Substitutions in a minibinder against a Purpureocillium FAR1 domain-containing protein

The surface this binder covers, on a FAR1 domain-containing protein from Purpureocillium, is built mostly from β-strands, with loops at its edge. Isoleucines and a tyrosine lie among lysines and arginines, and the 63-residue minibinder meets them with its N-terminal loop, its first two helices and the loop between those helices. Every structure and outcome described here is computed, and none comes from measurement.

Target sequence: MSITQTAYPSLEAAKAAANDMAKTQGFALATRTSKMDGAGVVKYLILRCSKAGQFRQDPNVLSTHETKRRCRKTSQKTGCKLTVITSYNGALNKWLVRMPSGSGHNHALLPPQAHTKYRIEAVTARLGDIVALYNDGIALVDIAARLRAAAAPDDDIATITSQDVRNARSRHRRDEEMAYTP

Starting binder: SYDADDMMEFFYAAMDFYAEGNEDIAYDFMDMIKDIAIENAGDEEVRDLYEEIVEAFNEFRAQ

Predicted complex (target, then binder):
């Protein structure tokens, strides 16, 4: 059943359905616009393929440096225009999903494990286990290997790297430090 | 931010919202189209497209 033919009981249900559709088809969505009413209640979201937008170089970089031996990390942006809109319909008291015409992809579709969004989500879901193993003295490489070994082949965690684990551990450590303010 | 290529997509959405009785959301989308047109006002094709969109939307509402 198409998500554009279903009326959802909540914003969360509509957004989850859009994200599930994207994941199944091999792309990821990111929120571009969230519009609220005067009471702060969301009226609609505009979600776009995570590869939407143009790669942009910082103008100050162009003006400050004449040479760079190592390129910055490659942007994943391709200018994709695929758009999903979730909106509240008051007459139905339901949330509707629409995909405007002309919203085809301009890039190859990838399995979920190839998308940074889904790898971050998978590692974050297991952050408690990661921190516990780290506190037990297990090296980050070994933590990643254990998570991969325990994963089903189609699980998002199945292809995580020690870098993904390192990044999650560093974020957690920073969040703990920021929670303590002198 | 959105660009001129988004104008027609948002116009179709605005018409759908208006026909469904979601006029507030329809007008928000028309406002986004206006903002895109203002940001690209140096482009004659963008200015012409915006004028056509506004005229078509007004005719649609009059039906």
């Amino acid at each position: 059943m198409s998500i554009t033919q279903t009326a959802y009981p909540s914003l969360e249900a509509a957004k989850a359905a859009a994200n599930d559709m994207a994941k199944t088809q091999g792309f990821a969505l990111a929120t571009r616009t969230s519009k609220m009413d005067g009471a702060g209640v969301v009226k609609y979201l505009i979600l776009r393929c995570s590869k939407a937008g143009q790669f942009r170089q910082d103008p100050n970089v162009l003006s400050t440096h004449e040479t760079k031996r190592r390129c910055r990390k490659t942007s994943q942006k391709t200018g994709c225009k695929l758009t999903v809109i979730t909106s509240y319909n008051g007459a139905l008291n339901k949330w509707l999903v629409r995909m405007p015409s002309g919203s085809g992809h301009n890039h190859a579709l990838l399995p979920p494990q190839a998308h940074t969004k889904y790898r971050i989500e998978a590692v974050t879901a297991r952050l408690g286990d990661i921190v516990a193993l780290y506190n037990d003295g297990i090296a980050l490489v070994d933590i990643a290997a254990r998570l991969r070994a325990a994963a089903a082949p189609d699980d998002d965690i199945a292809t995580i790297t020690s870098q993904d684990v390192r990044n999650a551990r560093s974020r957690h450590r920073r969040d703990e430090e920021m929670a303590y303010t002198p | 931010s959105y660009d001129a290529d988004d104008m027609m997509e948002f116009f179709y959405a605005a018409m759908d919202f208006y026909a469904e009785g979601n006029e507030d959301i329809a007008y928000d989308f028309m406002d986004m189209i206006k903002d895109i047109a203002i940001e690209n006002a140096g482009d004659e094709e963008v200015r012409d497209l915006y004028e056509e969109i506004v005229e078509a939307f007004n005719e649609f509402r009059a039906q």

Each round makes one substitution in the parent sequence, meaning the best design so far, and is judged against it.

1. The predicted binding outcome for D6S, compared with the starting binder, is a large loss. D6, in helix 1, forms salt bridges with target R48 and K81, and with serine there the binder has no reliable placement. Serine is shorter and uncharged, so it probably cannot hold these basic side chains as a carboxylate does.

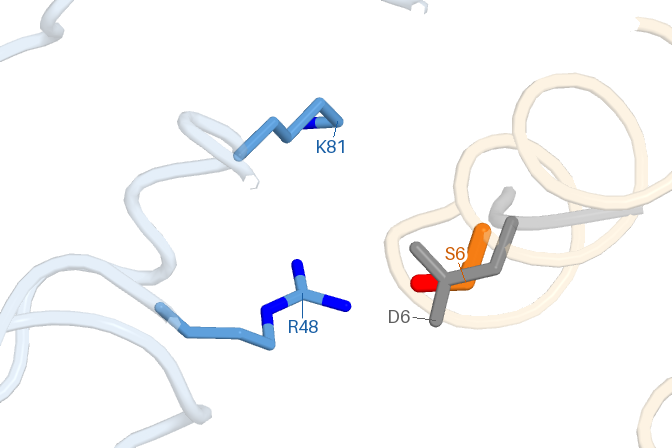
D6S beside target R48 and K81, with the old side chain gray, the new one orange and target residues blue. Only one of the repeated predictions is pictured each time, with dashes for its possible hydrogen bonds; the text follows the consensus of the predictions, so the two can differ.

2. Variant D24W shows a steep drop in predicted affinity. D24, in helix 2, pairs with target K43, whereas the tryptophan variant yields no trustworthy model of the complex. The lost charge, the added bulk or both could be responsible.

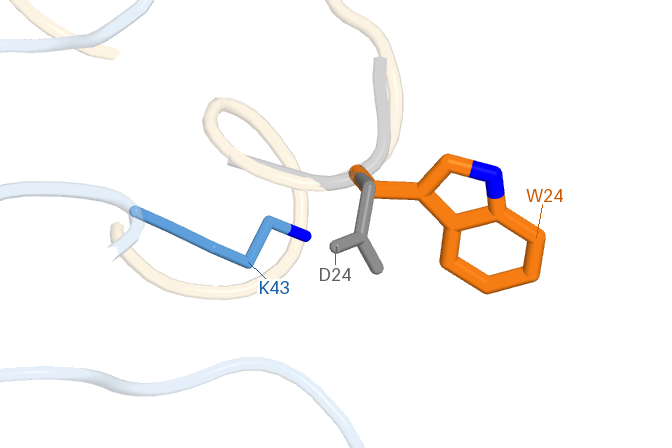
D24W near target K43, with the variant laid onto the earlier pose.

3. Here D48A raises predicted binding and is carried forward. Binder position 48 lies in helix 3, and neither aspartate nor alanine keeps a steady contact with the target, so the interface does not explain the gain. Alanine favors helices more than aspartate does and may stabilize the binder's own fold.

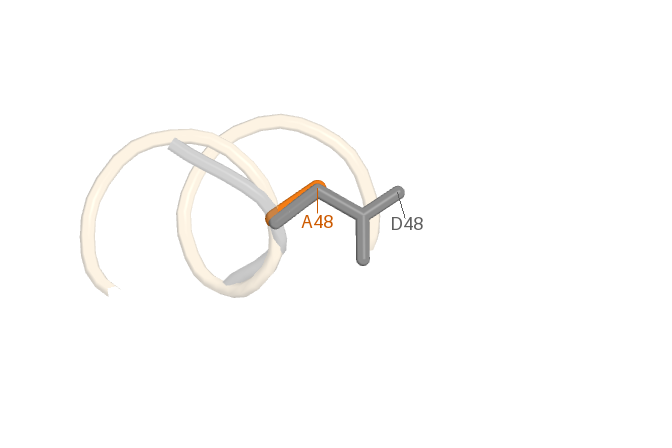
D48A, with no target residue close enough to draw.

4. For E9Q, set against the parent sequence, the computed outcome is a gain, and the substitution is kept. In the parent, E9 of helix 1 hydrogen-bonds to target T83 and S103 and rests against P100. Glutamine retains the bond to T83 and makes one to the backbone of target K81. Its amide has the same reach as glutamate but can donate a hydrogen bond, which plausibly suits a backbone carbonyl.

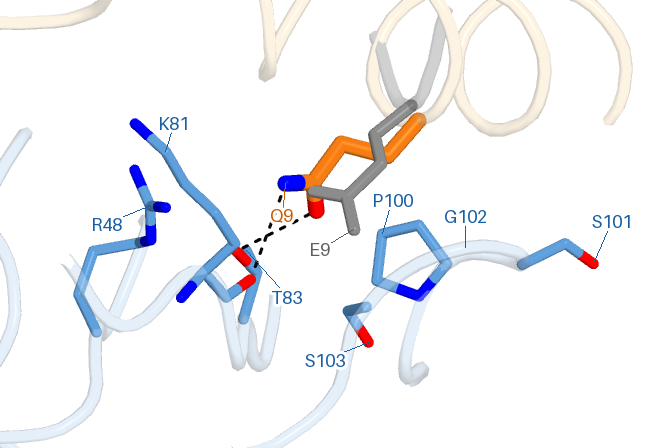
E9Q among target R48, K81, T83 and P100 through S103.

5. Variant D3S loses predicted affinity. D3, in the N-terminal loop, forms a salt bridge with target K81, and serine replaces this with a hydrogen bond to the same lysine. Since the contact survives, the loss suggests that the charge itself is useful.

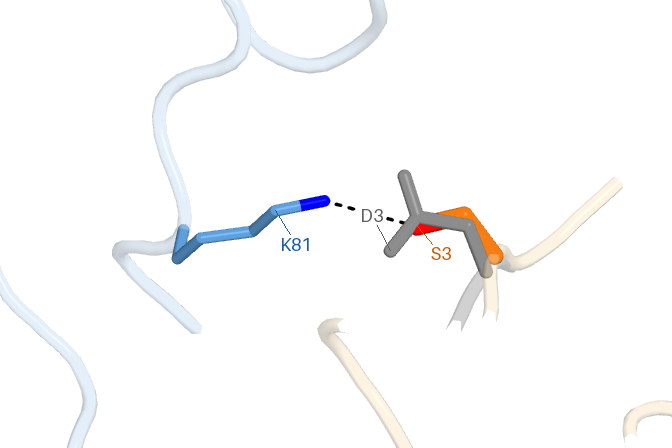
D3S beside target K81.

6. Here F29E sharply lowers modelled binding. F29, in helix 2, lies against target Y44, I46 and I85, the hydrophobic part of the strands. The glutamate variant adopts a different pose, with E29 paired to target R32 and R48. Burying a carboxylate on the nonpolar patch would be costly, and the new salt bridges apparently do not make up for the aromatic packing.

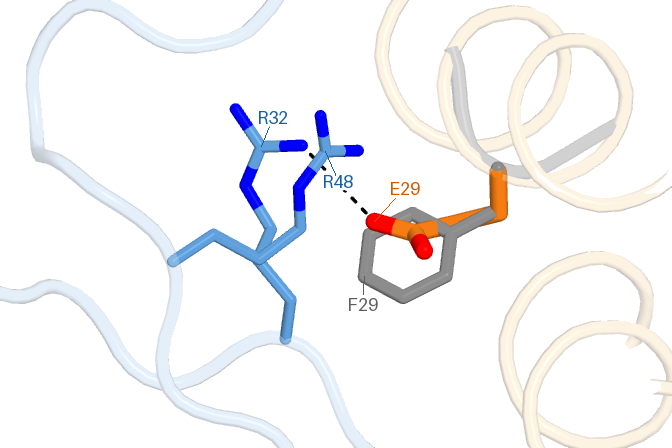
F29E with target R32 and R48, the old binder laid onto the new pose.

7. The predicted result for D5E, relative to the parent sequence, is a wash, so D5 stays. This helix 1 aspartate only grazes target K81, while the longer glutamate lies against it and forms a salt bridge. That lysine already has binder D3 and D6 as partners, which may leave little for another acid to add.

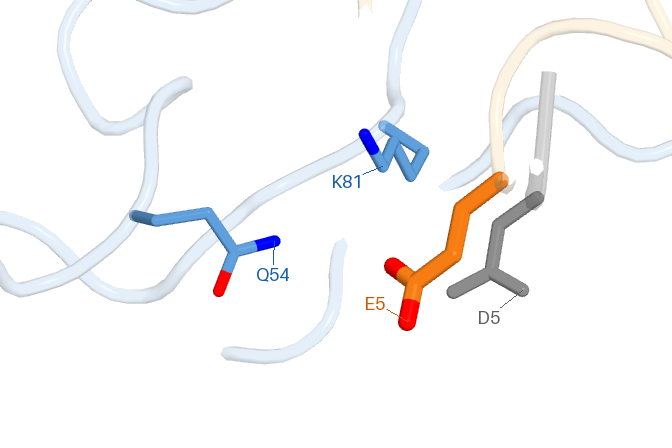
D5E near target Q54 and K81.

8. Variant Q9D comes out lower in predicted affinity. The binder's hydrogen bonds from Q9 to target T83 and the K81 backbone give way to packing against P100 and S101, and the pose shifts. Binder Y12 loses contact with target S101, binder N22 loses its bond to the target Y88 backbone, and binder D28 switches its salt bridge from target K43 to K35. Glutamate and glutamine both reach T83, so aspartate is probably too short, besides lacking the amide donor.

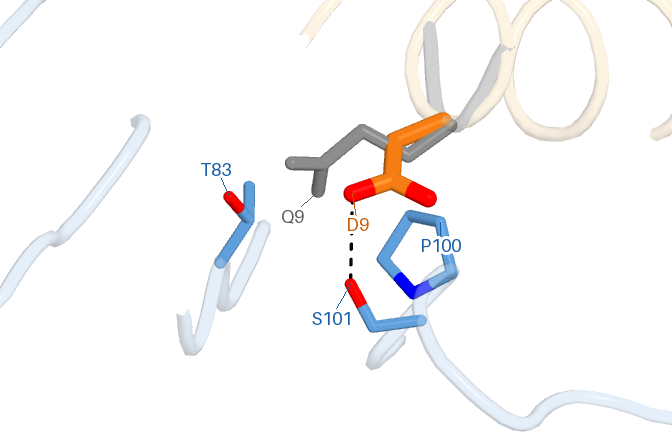
Q9D with target T83, P100 and S101, the old binder laid onto the new pose.

9. Here E20W greatly weakens predicted binding. E20, in helix 1, forms a salt bridge with target R98 and a hydrogen bond with N89, whereas tryptophan simply leans on R98. Binder D16 picks up a salt bridge to that arginine, but binder N22 loses its bond to the target Y88 backbone. The ring seems a poor exchange for this polar network.

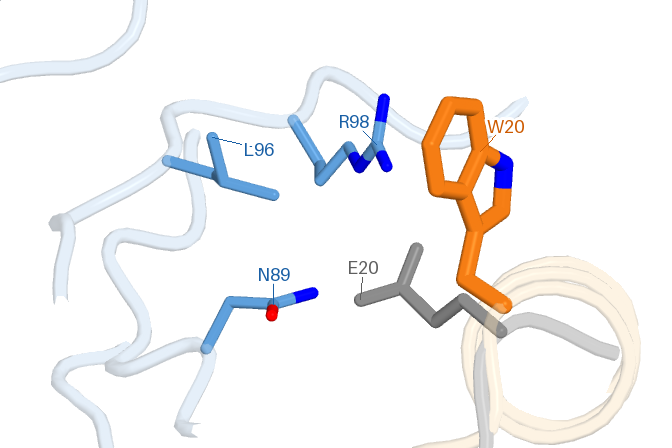
E20W near target N89, L96 and R98.

10. The computed outcome for D28I, next to the parent sequence, is a heavy loss. D28, in helix 2, pairs with target K43 and both hydrogen-bonds to and rests against Y44. The isoleucine variant cannot be placed with confidence. A nonpolar side chain might still touch the tyrosine, but it offers neither charge nor hydrogen bonding, which likely matter more here.

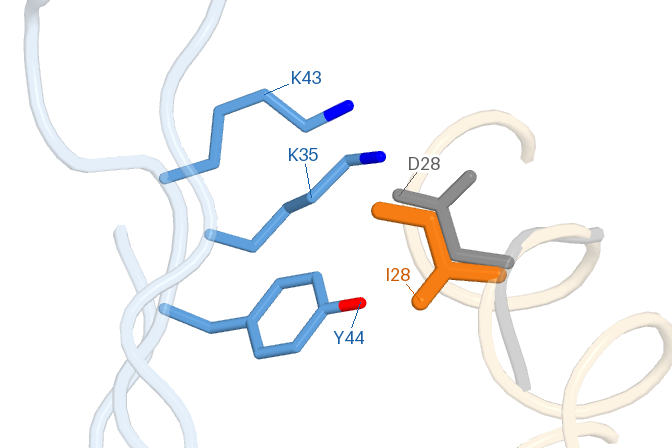
D28I near target K35, K43 and Y44, with the variant laid onto the earlier pose.

11. Variant N22Y suffers a large fall in predicted affinity. N22, in the loop between helices 1 and 2, hydrogen-bonds to the backbone of target Y88. With tyrosine, no dependable bound arrangement emerges. A compact amide can approach a strand's backbone closely, and a long aromatic side chain probably cannot reproduce that geometry.

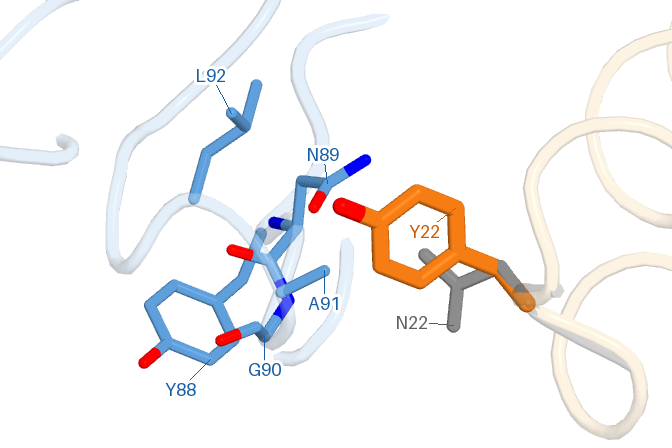
N22Y beside target Y88 through L92, with the variant laid onto the earlier pose.

12. Here M15K improves predicted binding and joins D48A/E9Q in the parent sequence. Although position 15 is in helix 1, neither methionine nor lysine makes lasting contact with the target, so contacts leave the gain unexplained. Lysine may suit an exposed site on this very acidic binder, where it could ease repulsion among nearby carboxylates.

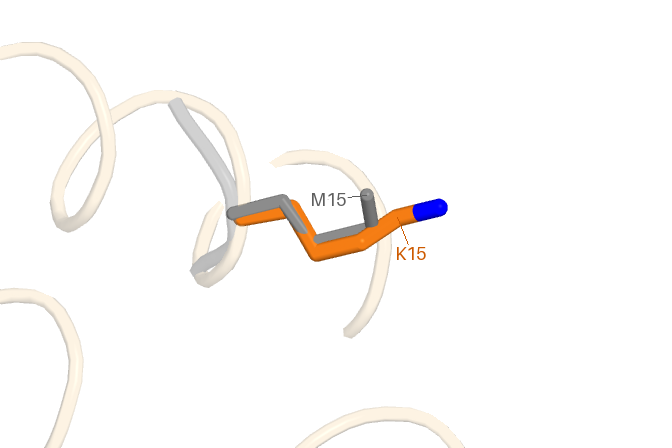
M15K, with no target residue close enough to draw.

13. With the new parent sequence as the reference, the predicted outcome for F17Q is a large loss. F17, in helix 1, sits against target I85, S87 and R98, and the glutamine variant finds no convincing pose. A flexible polar side chain is presumably a poor replacement for the broad, flat ring that covers these strand residues.

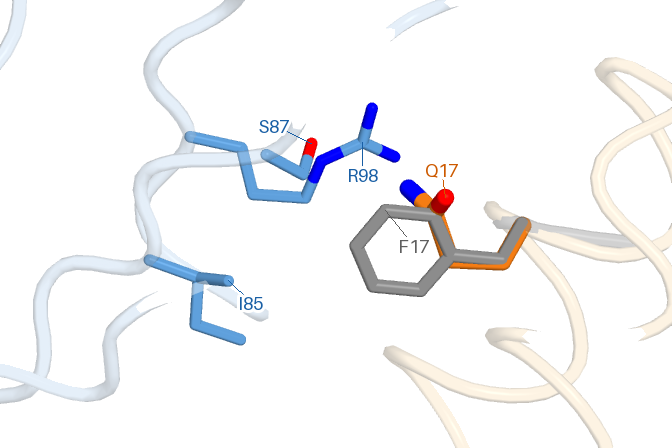
F17Q near target I85, S87 and R98, with the variant laid onto the earlier pose.

14. Variant F17D shows a severe loss of predicted affinity. The ring's packing against target I85, S87 and R98 is again removed, and the binder's placement is again uncertain. Aspartate could in principle pair with R98, but it fares badly, as glutamine does, which points to a need for hydrophobic bulk.

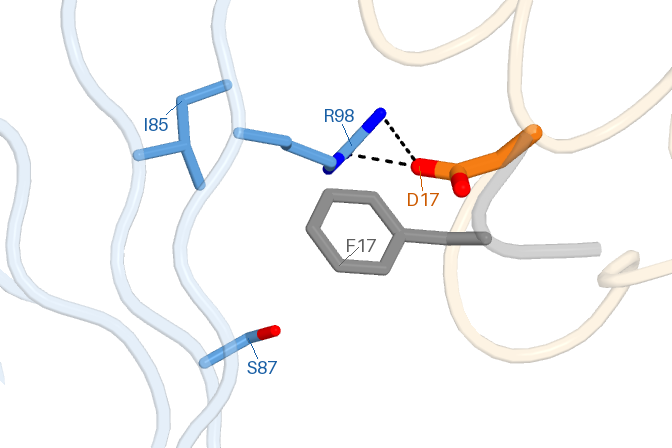
F17D near target I85, S87 and R98.

15. Here N22Y, now made in the parent carrying M15K, again lowers predicted binding by a wide margin. This time there is a pose to inspect, in which tyrosine trades the bond to the target Y88 backbone for packing against N89, L92 and L96. Binder F10 gains contact with target I46, and the binder's S1 backbone bonds to target R32. Binder F17 exchanges target S87 for L96, while binder Y2 and D6 lose their packing against target I46 and K81, respectively. Both tests suggest that the ring cannot compensate for the asparagine's hydrogen bond.

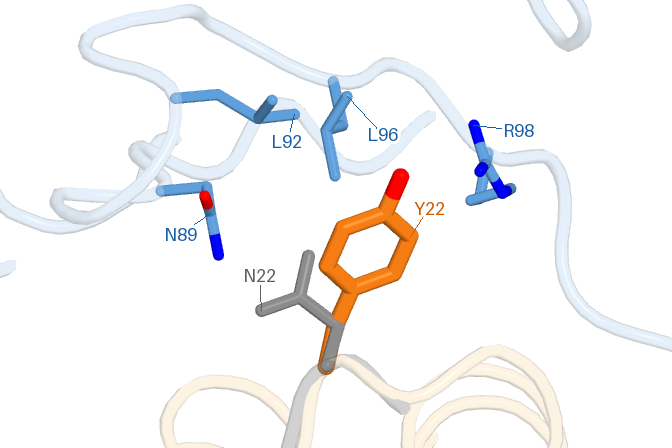
N22Y with target N89, L92, L96 and R98, the old binder laid onto the new pose.

The best design overall is E9Q/M15K/D48A. Its predicted binding is far better than that of the starting binder, and its interface is modelled with confidence.

Final binder: SYDADDMMQFFYAAKDFYAEGNEDIAYDFMDMIKDIAIENAGDEEVRALYEEIVEAFNEFRAQ

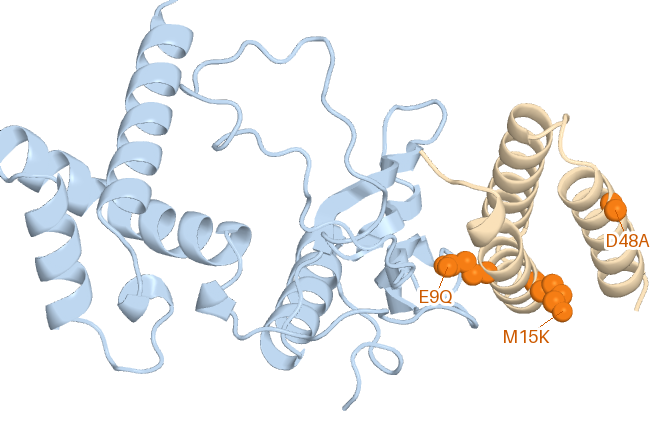
The final complex, with the target pale blue, the binder pale orange and the side chains of E9Q/M15K/D48A as orange spheres.

Against this target, the predictions favor a hydrophobic center bordered by acids. Binder F17 and F29 supply aromatic rings over target I85 and its neighbors, and the polar replacements tried are very costly. Binder Y2, I25 and M32 add packing around target Y44 and I46, though their contribution is untested. Carboxylates are preferred at binder D3 and D6, facing target K81 and, for D6, R48; at D24 and D28, facing target K43; and at E20, facing target R98. Where the binder meets the target's backbone, amides of suitable length do best: glutamine at position 9 and asparagine at 22. Away from the interface, binder K15 and A48 are favored, probably for indirect reasons.

The predictions argue against shortening position 9, trading the paired acids for serine or bulky hydrophobic residues, and putting tyrosine at 22. A new contact alone is a poor guide, since F29E, D5E and N22Y all make some without improving predicted binding.